# Antibody Fv substitutions against an Actinomycetes acetyltransferase

The binder, an antibody Fv, covers a patch of loops, strands and helical segments on an acetyltransferase from Actinomycetes. This surface mixes acidic, basic and aromatic side chains. All structures here are modeled and every binding effect is predicted, not measured.

Target sequence: MSDIVVRPARPDELPAVGEVTVAAYRADGYLDDGDGRAYTRSLRDAARRAEHAHLLVAVDGAGELVGTATVAEPGSALAEMCGEGEAELRMVAVAPHARGRGVGESLTRASLDLACERGARRMVLCSLAAMTTAHRLYERLGFDRVPSRDWYTDGGLLLMAFTKDL

Starting design: VH: EVQLVQSGAEVKKPGASVKVSCKASGYIPKRELLHWVRQAPGQGLEWIGGIQLYDGKTVYRRKFQGRVTMTADTSTSTVYMELSSLRSEDTAVYYCARNEGEVPLAVWGQGTLVTVSS VL: DVQVTQSPSSLSASVGDRVTITCRSSQSLLYSNGKNFLSWYLHKPGKAPQLLIYEASKRLSGVPDRFSGSGSGTDFTLTISSLQPEDFATYYCMQYLELPQTFGQGTKVEIK

The predicted pose of the binder on its target:
């Protein structure tokens, strides 16, 4: 039995959520490119994510924060892709020291459950082409690749779209 | 069921520009591309490019780079395609189109005939 | 860019005939999940193009079952099992694995 518990973030946890998110993305090299400084600021701002979306945390048996995910809904400032009847999964991050323990899967499954509880019939996400580990996780969890919904960052990087019916 | 409604037919002289509009009847997600495709008489369908409604970001086919400009007005849910330095071979019906979820180019505007003649 | 090429460029057929149109891609359209990102459209003069098939073999809701798509990787086929009067049109394949999306040159199906 996994000792990972996924739940809504508390207000006093928001700074730690921001730092875990940045640490995870930096460890994978996603922040080394030209627009990475502005994106780092966005990733660190967990308070804004909690204000405009559903911010989840993963905590271990010792109560340590080991991961986070953001679930956005249509019309939210954080919604990039989702439309009517959809929810959107963003900014999934697992602390580097906690990898290999199923934290990313636990966060994704909890995000799917939350979206379903709120009445969404489909989860959508996008992921940079370089995020191949995340792609494998989403495919394993039943997300389908949807190239028709792809788009590009300001810097010209491809964001690959994935969806899962709920 | 978002519908796409385009502006009316245009007649232009060589060297001029034309601007065609495409209005969506409902909500389009921020990062969804609205696509432009044309068909010249006796020719096949040709993808021109696409634009993201929310932020106006564009992807153009290389053939049209430098002559096409796409813009968006989020307040009216309208995108525009402007083609400059018109030539007779630009005579075509111009379509806007969008995906419907996983389904590519499922919804099309009615088309706008642009005729380039002296 | 990914290119797609259709064959034949035109054909003549009678109502009731079986029609086969092929589409070849310059690179594989098969994604690691087993799906092929190729679609087929029908286009008649004066009307917008109409989607028939997506993901190489999935028929859009409302499209008659006489239309079927098959193939994988680089080679794809649209089949009309028994041609009807309304099926005389130009047909296009399109790849949508990556941008720019690209159409085949078209296949005109004419009445004999």
């Amino acid at each position: 039995m996994s000792d990972i518990v996924v739940r809504p973030a508390r207000p006093d946890e928001l700074p730690a959520v921001g730092e875990v998110t940045v640490a995870a993305y930096r460890a994978d090299g996603y922040l080394d490119d030209g627009d990475g400084r502005a994106y780092t600021r966005s990733l660190r701002d967990a308070a804004r994510r909690a204000e405009h979306a559903h911010l989840l945390v993963a905590v271990d048996g010792a109560g340590e924060l080991v991961g986070t995910a953001t679930v956005a809904e249509p019309g939210s400032a954080l919604a990039e892709m989702c439309g009517e009847g959809e929810a959107e999964l963003r900014m999934v991050a697992v602390a580097p020291h906690a990898r290999g323990r199923g934290v990313g899967e636990s966060l994704t499954r909890a995000s799917l459950d939350l979206a379903c509880e709120r009445g969404a019939r489909r989860m959508v996400l996008c992921s940079l082409a370089a995020m191949t580990t995340a792609h494998r996780l989403y495919e394993r969890l039943g997300f389908d690749r949807v190239p028709s919904r792809d788009w590009y960052t300001d810097g010209g990087l491809l964001l690959m779209a994935f969806t899962k019916d709920l | 069921e978002v519908q796409l409604v385009q502006s009316g037919a245009e007649v232009k002289k060589p060297g001029a520009s034309v601007k065609v509009s495409c209005k969506a009847s409902g909500y389009i997600p921020k990062r969804e591309l609205l696509h432009w495709v044309r068909q010249a008489p006796g020719q096949g369908l040709e993808w021109i490019g696409g634009i993201q409604l929310y932020d106006g970001k564009t992807v153009y086919r290389r053939k049209f780079q430098g002559r096409v400009t796409m813009t968006a007005d989020t307040s009216t849910s309208t995108v525009y395609m402007e083609l400059s330095s018109l030539r007779s071979e630009d005579t075509a019906v111009y379509y806007c189109a969008r995906n419907e979820g996983e389904v590519p180019l499922a919804v099309w505007g009615q088309g706008t005939l642009v005729t380039v003649s002296s | 860019d990914v290119q797609v090429t259709q064959s034949p460029s035109s054909l003549s057929a009678s109502v009731g005939d079986r029609v086969t149109i092929t589409c070849r891609s310059s690179q594989s359209l098969l994604y690691s999940n087993g799906k092929n990102f190729l679609s087929w459209y029908l286009h008649k003069p004066g009307k917008a193009p109409q989607l028939l098939i997506y993901e190489a073999s999935k028929r859009l809701s409302g499209v008659p079952d006489r239309f079927s798509g098959s193939g994988s990787g680089t080679d794809f086929t649209l089949t009309i099992s028994s041609l009807q009067p309304e099926d005389f049109a130009t047909y296009y394949c399109m790849q949508y694995l990556e941008l720019p999306q690209t159409f085949g040159q078209g296949t005109k199906v004419e009445i004999k």

HC and LC mark the binder's heavy and light chains, each numbered sequentially. At the start, CDR-H1 lies against the target loop around Glu80, and CDR-H2 follows the target from Trp151 to Asp154. CDR-H3 meets target Ser148, while CDR-L1 covers target Glu139, Asp144, Arg145 and Pro147.

## 1. LC Y31F

The LC Y31F mutant's predicted affinity for the target is maintained. In CDR-L1, Tyr31 hydrogen-bonds to target Glu139 and rests against target Arg145. Phenylalanine keeps the ring contact but lacks the hydroxyl for the hydrogen bond, which therefore seems dispensable. The starting design remains the best design so far.

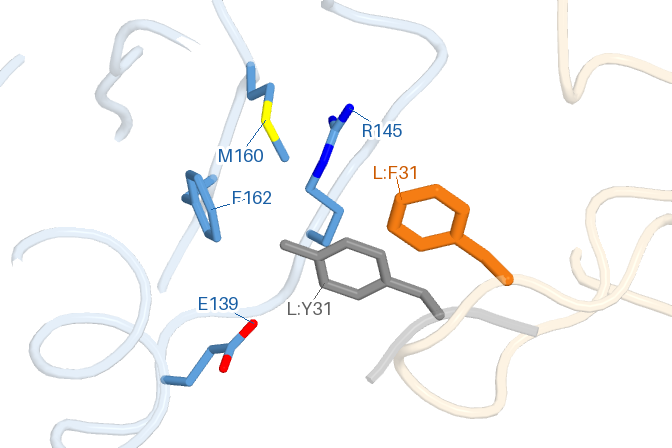
LC Y31F, with the old side chain in gray, the new one in orange, and target Glu139, Arg145, Met160 and Phe162 in blue. Here and below, any dashes link polar atoms that lie close in one sampled model; the discussion ignores those that don't recur across predictions.

## 2. LC F37S

Computationally, the binder carrying LC F37S binds comparably to the best design so far. The CDR-L1 phenylalanine lies against target Arg145 and Pro147, whereas serine makes no lasting contact. Its neighbors may compensate: LC Tyr31 now reaches Pro147, and LC Asn33 hydrogen-bonds to the Arg145 backbone. The substitution is not kept.

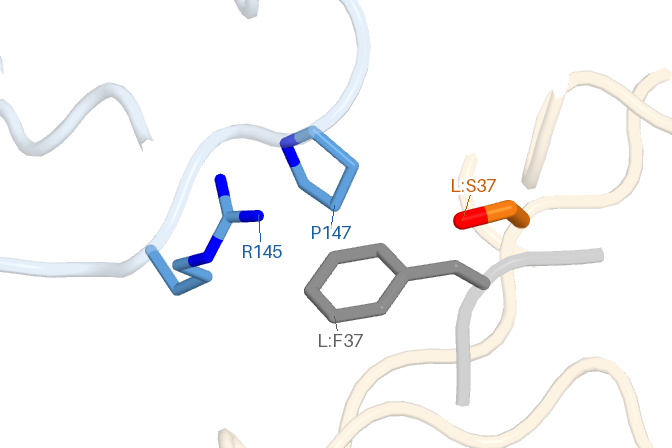
LC F37S beside target Arg145 and Pro147.

## 3. HC R31N

Put simply, HC R31N is predicted to make this binder stick less tightly. Arg31 in CDR-H1 touches target Glu80 and Trp151, forming both a salt bridge and a backbone hydrogen bond with Glu80. Asparagine is shorter and neutral, so losing the charge pair is a plausible cause, although the mutant cannot be placed reliably on the target. Arginine stays.

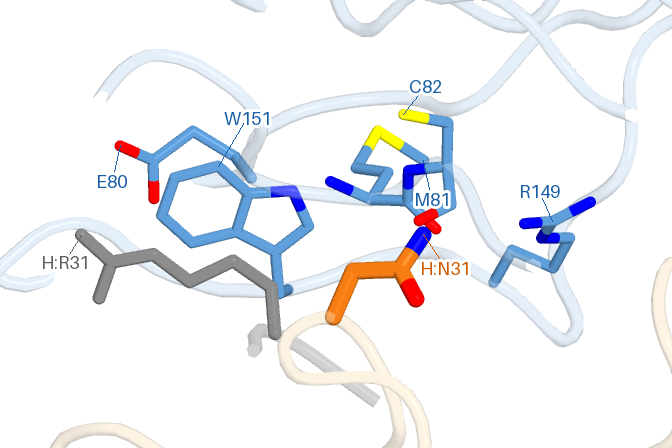
HC R31N laid onto the earlier design's pose, near target Glu80, Met81, Arg149 and Trp151.

## 4. HC R31I

The HC R31I form of the binder is expected to grip the target less tightly. Its binding position is also uncertain, leaving its contacts unknown. Isoleucine is hydrophobic and cannot pair with target Glu80. Together with the asparagine result, this suggests that the site prefers a long, positive side chain. The substitution is dropped.

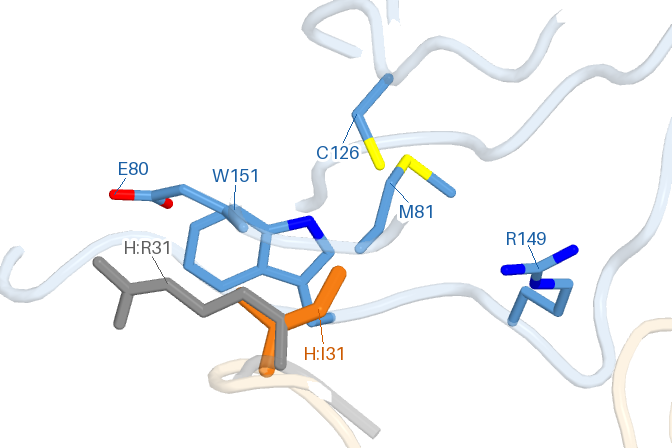
HC R31I near target Glu80, Met81, Arg149 and Trp151.

## 5. HC P104Y

The short version for HC P104Y: likely no change in predicted binding. Pro104 in CDR-H3 only grazes target Ser148, while the larger tyrosine settles against both Pro147 and Ser148. HC Glu102 gains a salt bridge to target Arg122, but LC Lys35 loses its own to target Asp144. These shifts may cancel, and proline is retained.

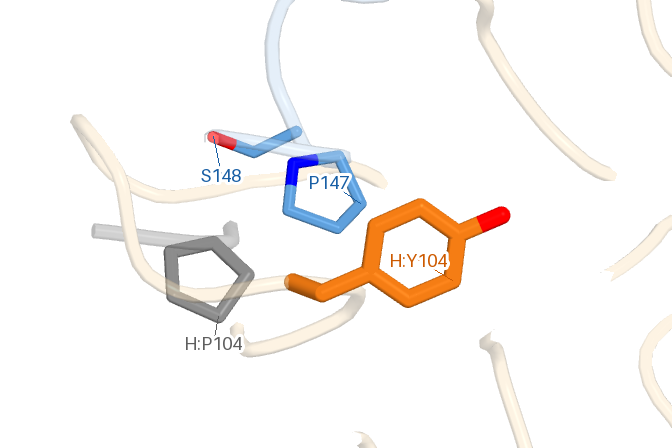
HC P104Y beside target Pro147 and Ser148.

## 6. HC R31K

The HC R31K mutant's predicted affinity for the target increases. Like arginine, lysine forms a salt bridge with target Glu80 and lies against Glu80 and Trp151, consistent with a preference for a long, positive side chain. The backbone hydrogen bond to Glu80 disappears, as does HC Lys30's packing against it, so the contacts do not explain lysine's advantage. This mutant becomes the best design so far.

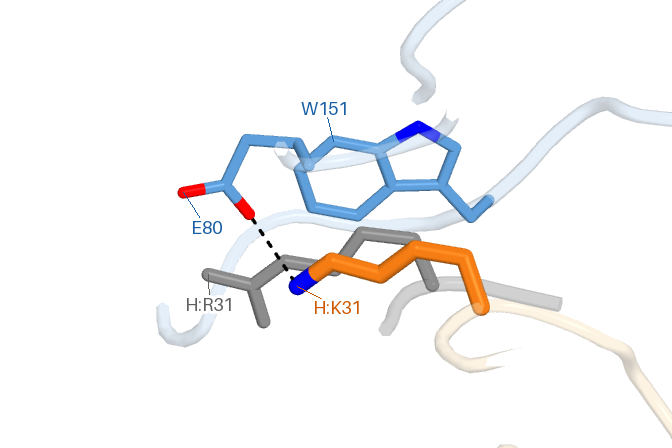
HC R31K with target Glu80 and Trp151.

## 7. HC E102F

Computationally, the binder carrying HC E102F binds far less favorably than the best design so far. Glu102 in CDR-H3 hydrogen-bonds through its backbone to target Ser148, and the mutant yields no dependable model of the complex. A bulky, nonpolar ring may fit poorly near target Arg122 or disturb the loop that presents this backbone. Glutamate stays.

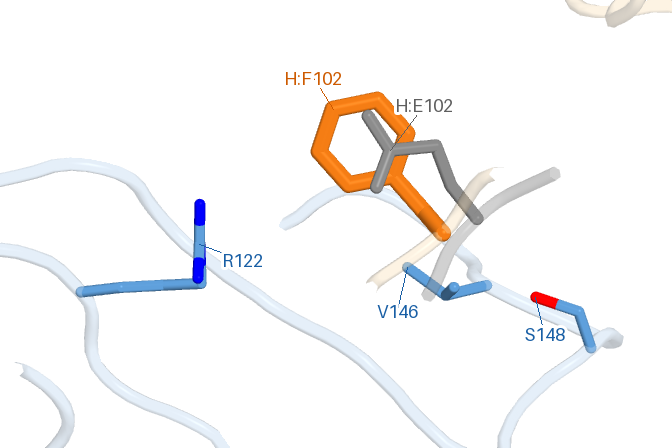
HC E102F near target Arg122, Val146 and Ser148.

## 8. HC L33D

Put simply, HC L33D is expected to make this binder stick much less tightly. Leu33 in CDR-H1 has no persistent target contact in the best design so far, and the mutant's placement is unreliable, so contacts offer no explanation. One possibility is that aspartate puts a charge where a hydrophobic side chain supports the binding loops. Leucine is retained.

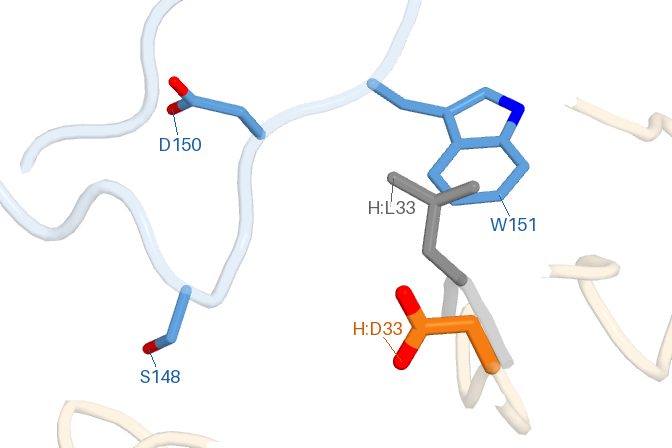
HC L33D near target Ser148, Asp150 and Trp151.

## 9. HC K57V

The HC K57V form is predicted to grip the target far more tightly. Lys57 in CDR-H2 pairs with target Asp154 in the starting design, but touches only target Tyr152 in the best design so far. Valine lies along Tyr152, Thr153 and Asp154, and HC Lys30 regains its packing against target Glu80. A compact, branched side chain probably fits the end of this target strand better than a flexible, charged one. The substitution is carried forward with HC R31K.

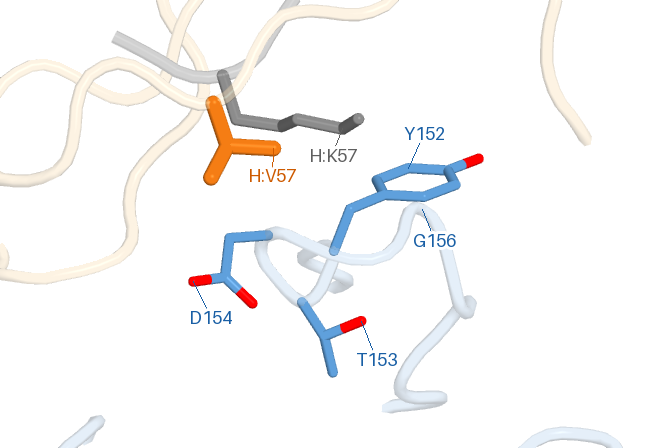
HC K57V alongside target Tyr152, Thr153, Asp154 and Gly156.

## 10. HC G101D

The short version for HC G101D: better predicted binding. Gly101 in CDR-H3 offers only a backbone hydrogen bond to target Ser148. Aspartate preserves that bond and adds salt bridges to target Arg122 and Arg149, which apparently outweigh repulsion from nearby target Glu86. The substitution joins the best design so far.

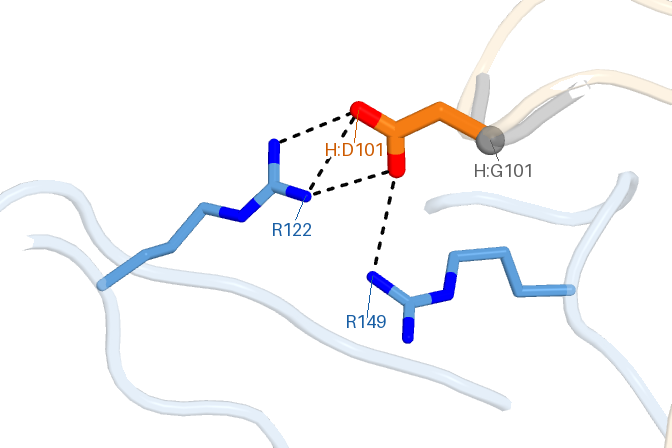
HC G101D with target Arg122 and Arg149.

## 11. LC K35Y

The LC K35Y mutant's computed affinity for the target is about the same. Lys35 in CDR-L1 forms a salt bridge with target Asp144. Tyrosine leans against that aspartate instead, and LC Tyr31 picks up a contact with target Phe162. Packing seems able to stand in for the charge pair without improving on it, so lysine stays.

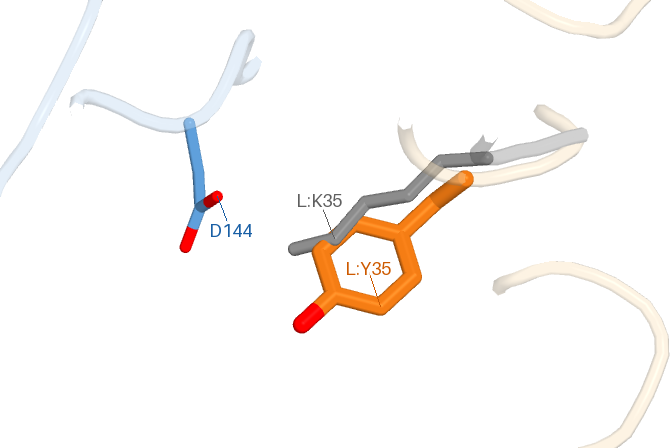
LC K35Y beside target Asp144.

## 12. HC Q52Y

Computationally, the binder carrying HC Q52Y binds much more weakly than the best design so far. Gln52 in CDR-H2 rests on target Trp151 and hydrogen-bonds to the backbone of target Tyr152. Tyrosine still touches Trp151 but loses the bond, and HC Val57 loses contact with target Tyr152 and Thr153. The larger ring may push CDR-H2 away from the strand. Glutamine is retained.

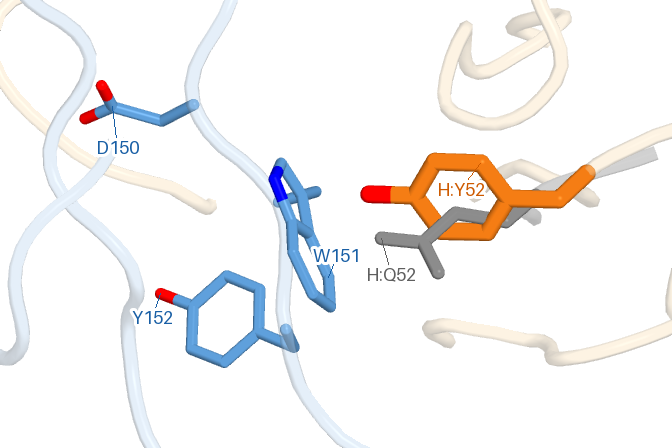
HC Q52Y near target Asp150, Trp151 and Tyr152.

## 13. HC E102P

Put simply, HC E102P makes the modeled binder stick less tightly. The backbone hydrogen bond from HC Glu102 to target Ser148 is lost, and proline merely brushes target Val146 and Ser148. HC Asp101 loses its bond to Ser148 too. Proline lacks an amide hydrogen and constrains the backbone, which probably costs more than the packing gained elsewhere against target Pro147 and Arg149. The substitution is dropped.

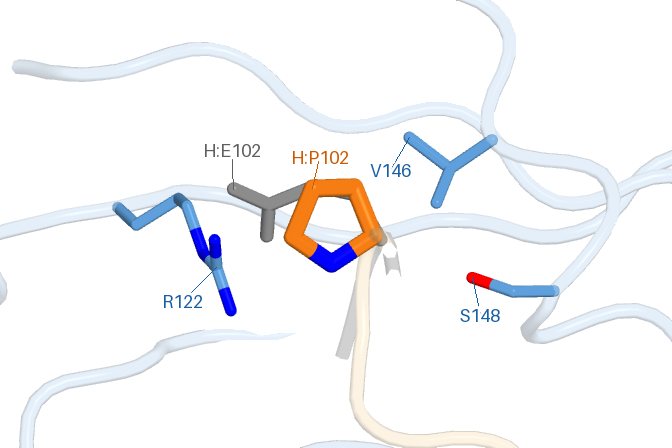
HC E102P near target Arg122, Val146 and Ser148.

## 14. HC L33I

The HC L33I form is expected to grip the target about as tightly. In the best design so far, Leu33 of CDR-H1 now touches target Tyr152, and isoleucine does the same. Set against the aspartate mutant, this suggests that hydrophobic character matters more here than branching. Leucine stays.

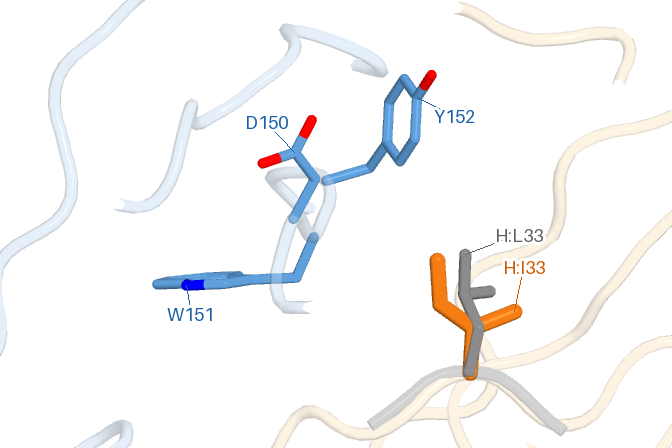
HC L33I near target Asp150, Trp151 and Tyr152.

## The best design and what the target wants

The best design overall carries HC R31K, K57V and G101D. It is predicted to bind far better than the starting design, and its interface is modeled with confidence.

Final design: VH: EVQLVQSGAEVKKPGASVKVSCKASGYIPKKELLHWVRQAPGQGLEWIGGIQLYDGVTVYRRKFQGRVTMTADTSTSTVYMELSSLRSEDTAVYYCARNEDEVPLAVWGQGTLVTVSS VL: DVQVTQSPSSLSASVGDRVTITCRSSQSLLYSNGKNFLSWYLHKPGKAPQLLIYEASKRLSGVPDRFSGSGSGTDFTLTISSLQPEDFATYYCMQYLELPQTFGQGTKVEIK

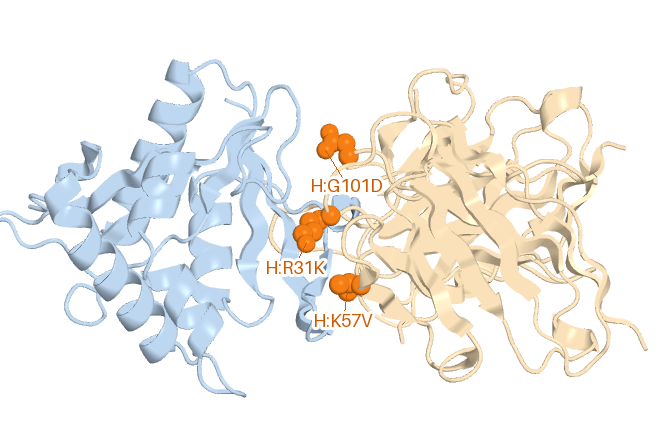
The whole final complex, with the target in pale blue, the binder in pale orange and the side chains that differ from the start as orange spheres.

The predictions favor an interface carried by the heavy-chain loops. HC 31 needs a positive side chain against target Glu80 and Trp151, with lysine preferred over arginine. Along the target strand from Trp151 to Thr153, they favor an aliphatic residue at HC 33, a hydrogen-bonding glutamine at HC 52 and a compact valine at HC 57. In CDR-H3, they favor aspartate at HC 101 to pair with target Arg122 and Arg149, and glutamate at HC 102, with both backbones bonded to target Ser148.

The substitutions tried at LC 31, 35 and 37 and at HC 104 make little predicted difference. The predictions argue against neutral replacements at HC 31, an acid at HC 33, a bulky aromatic at HC 52 or 102, and proline at HC 102.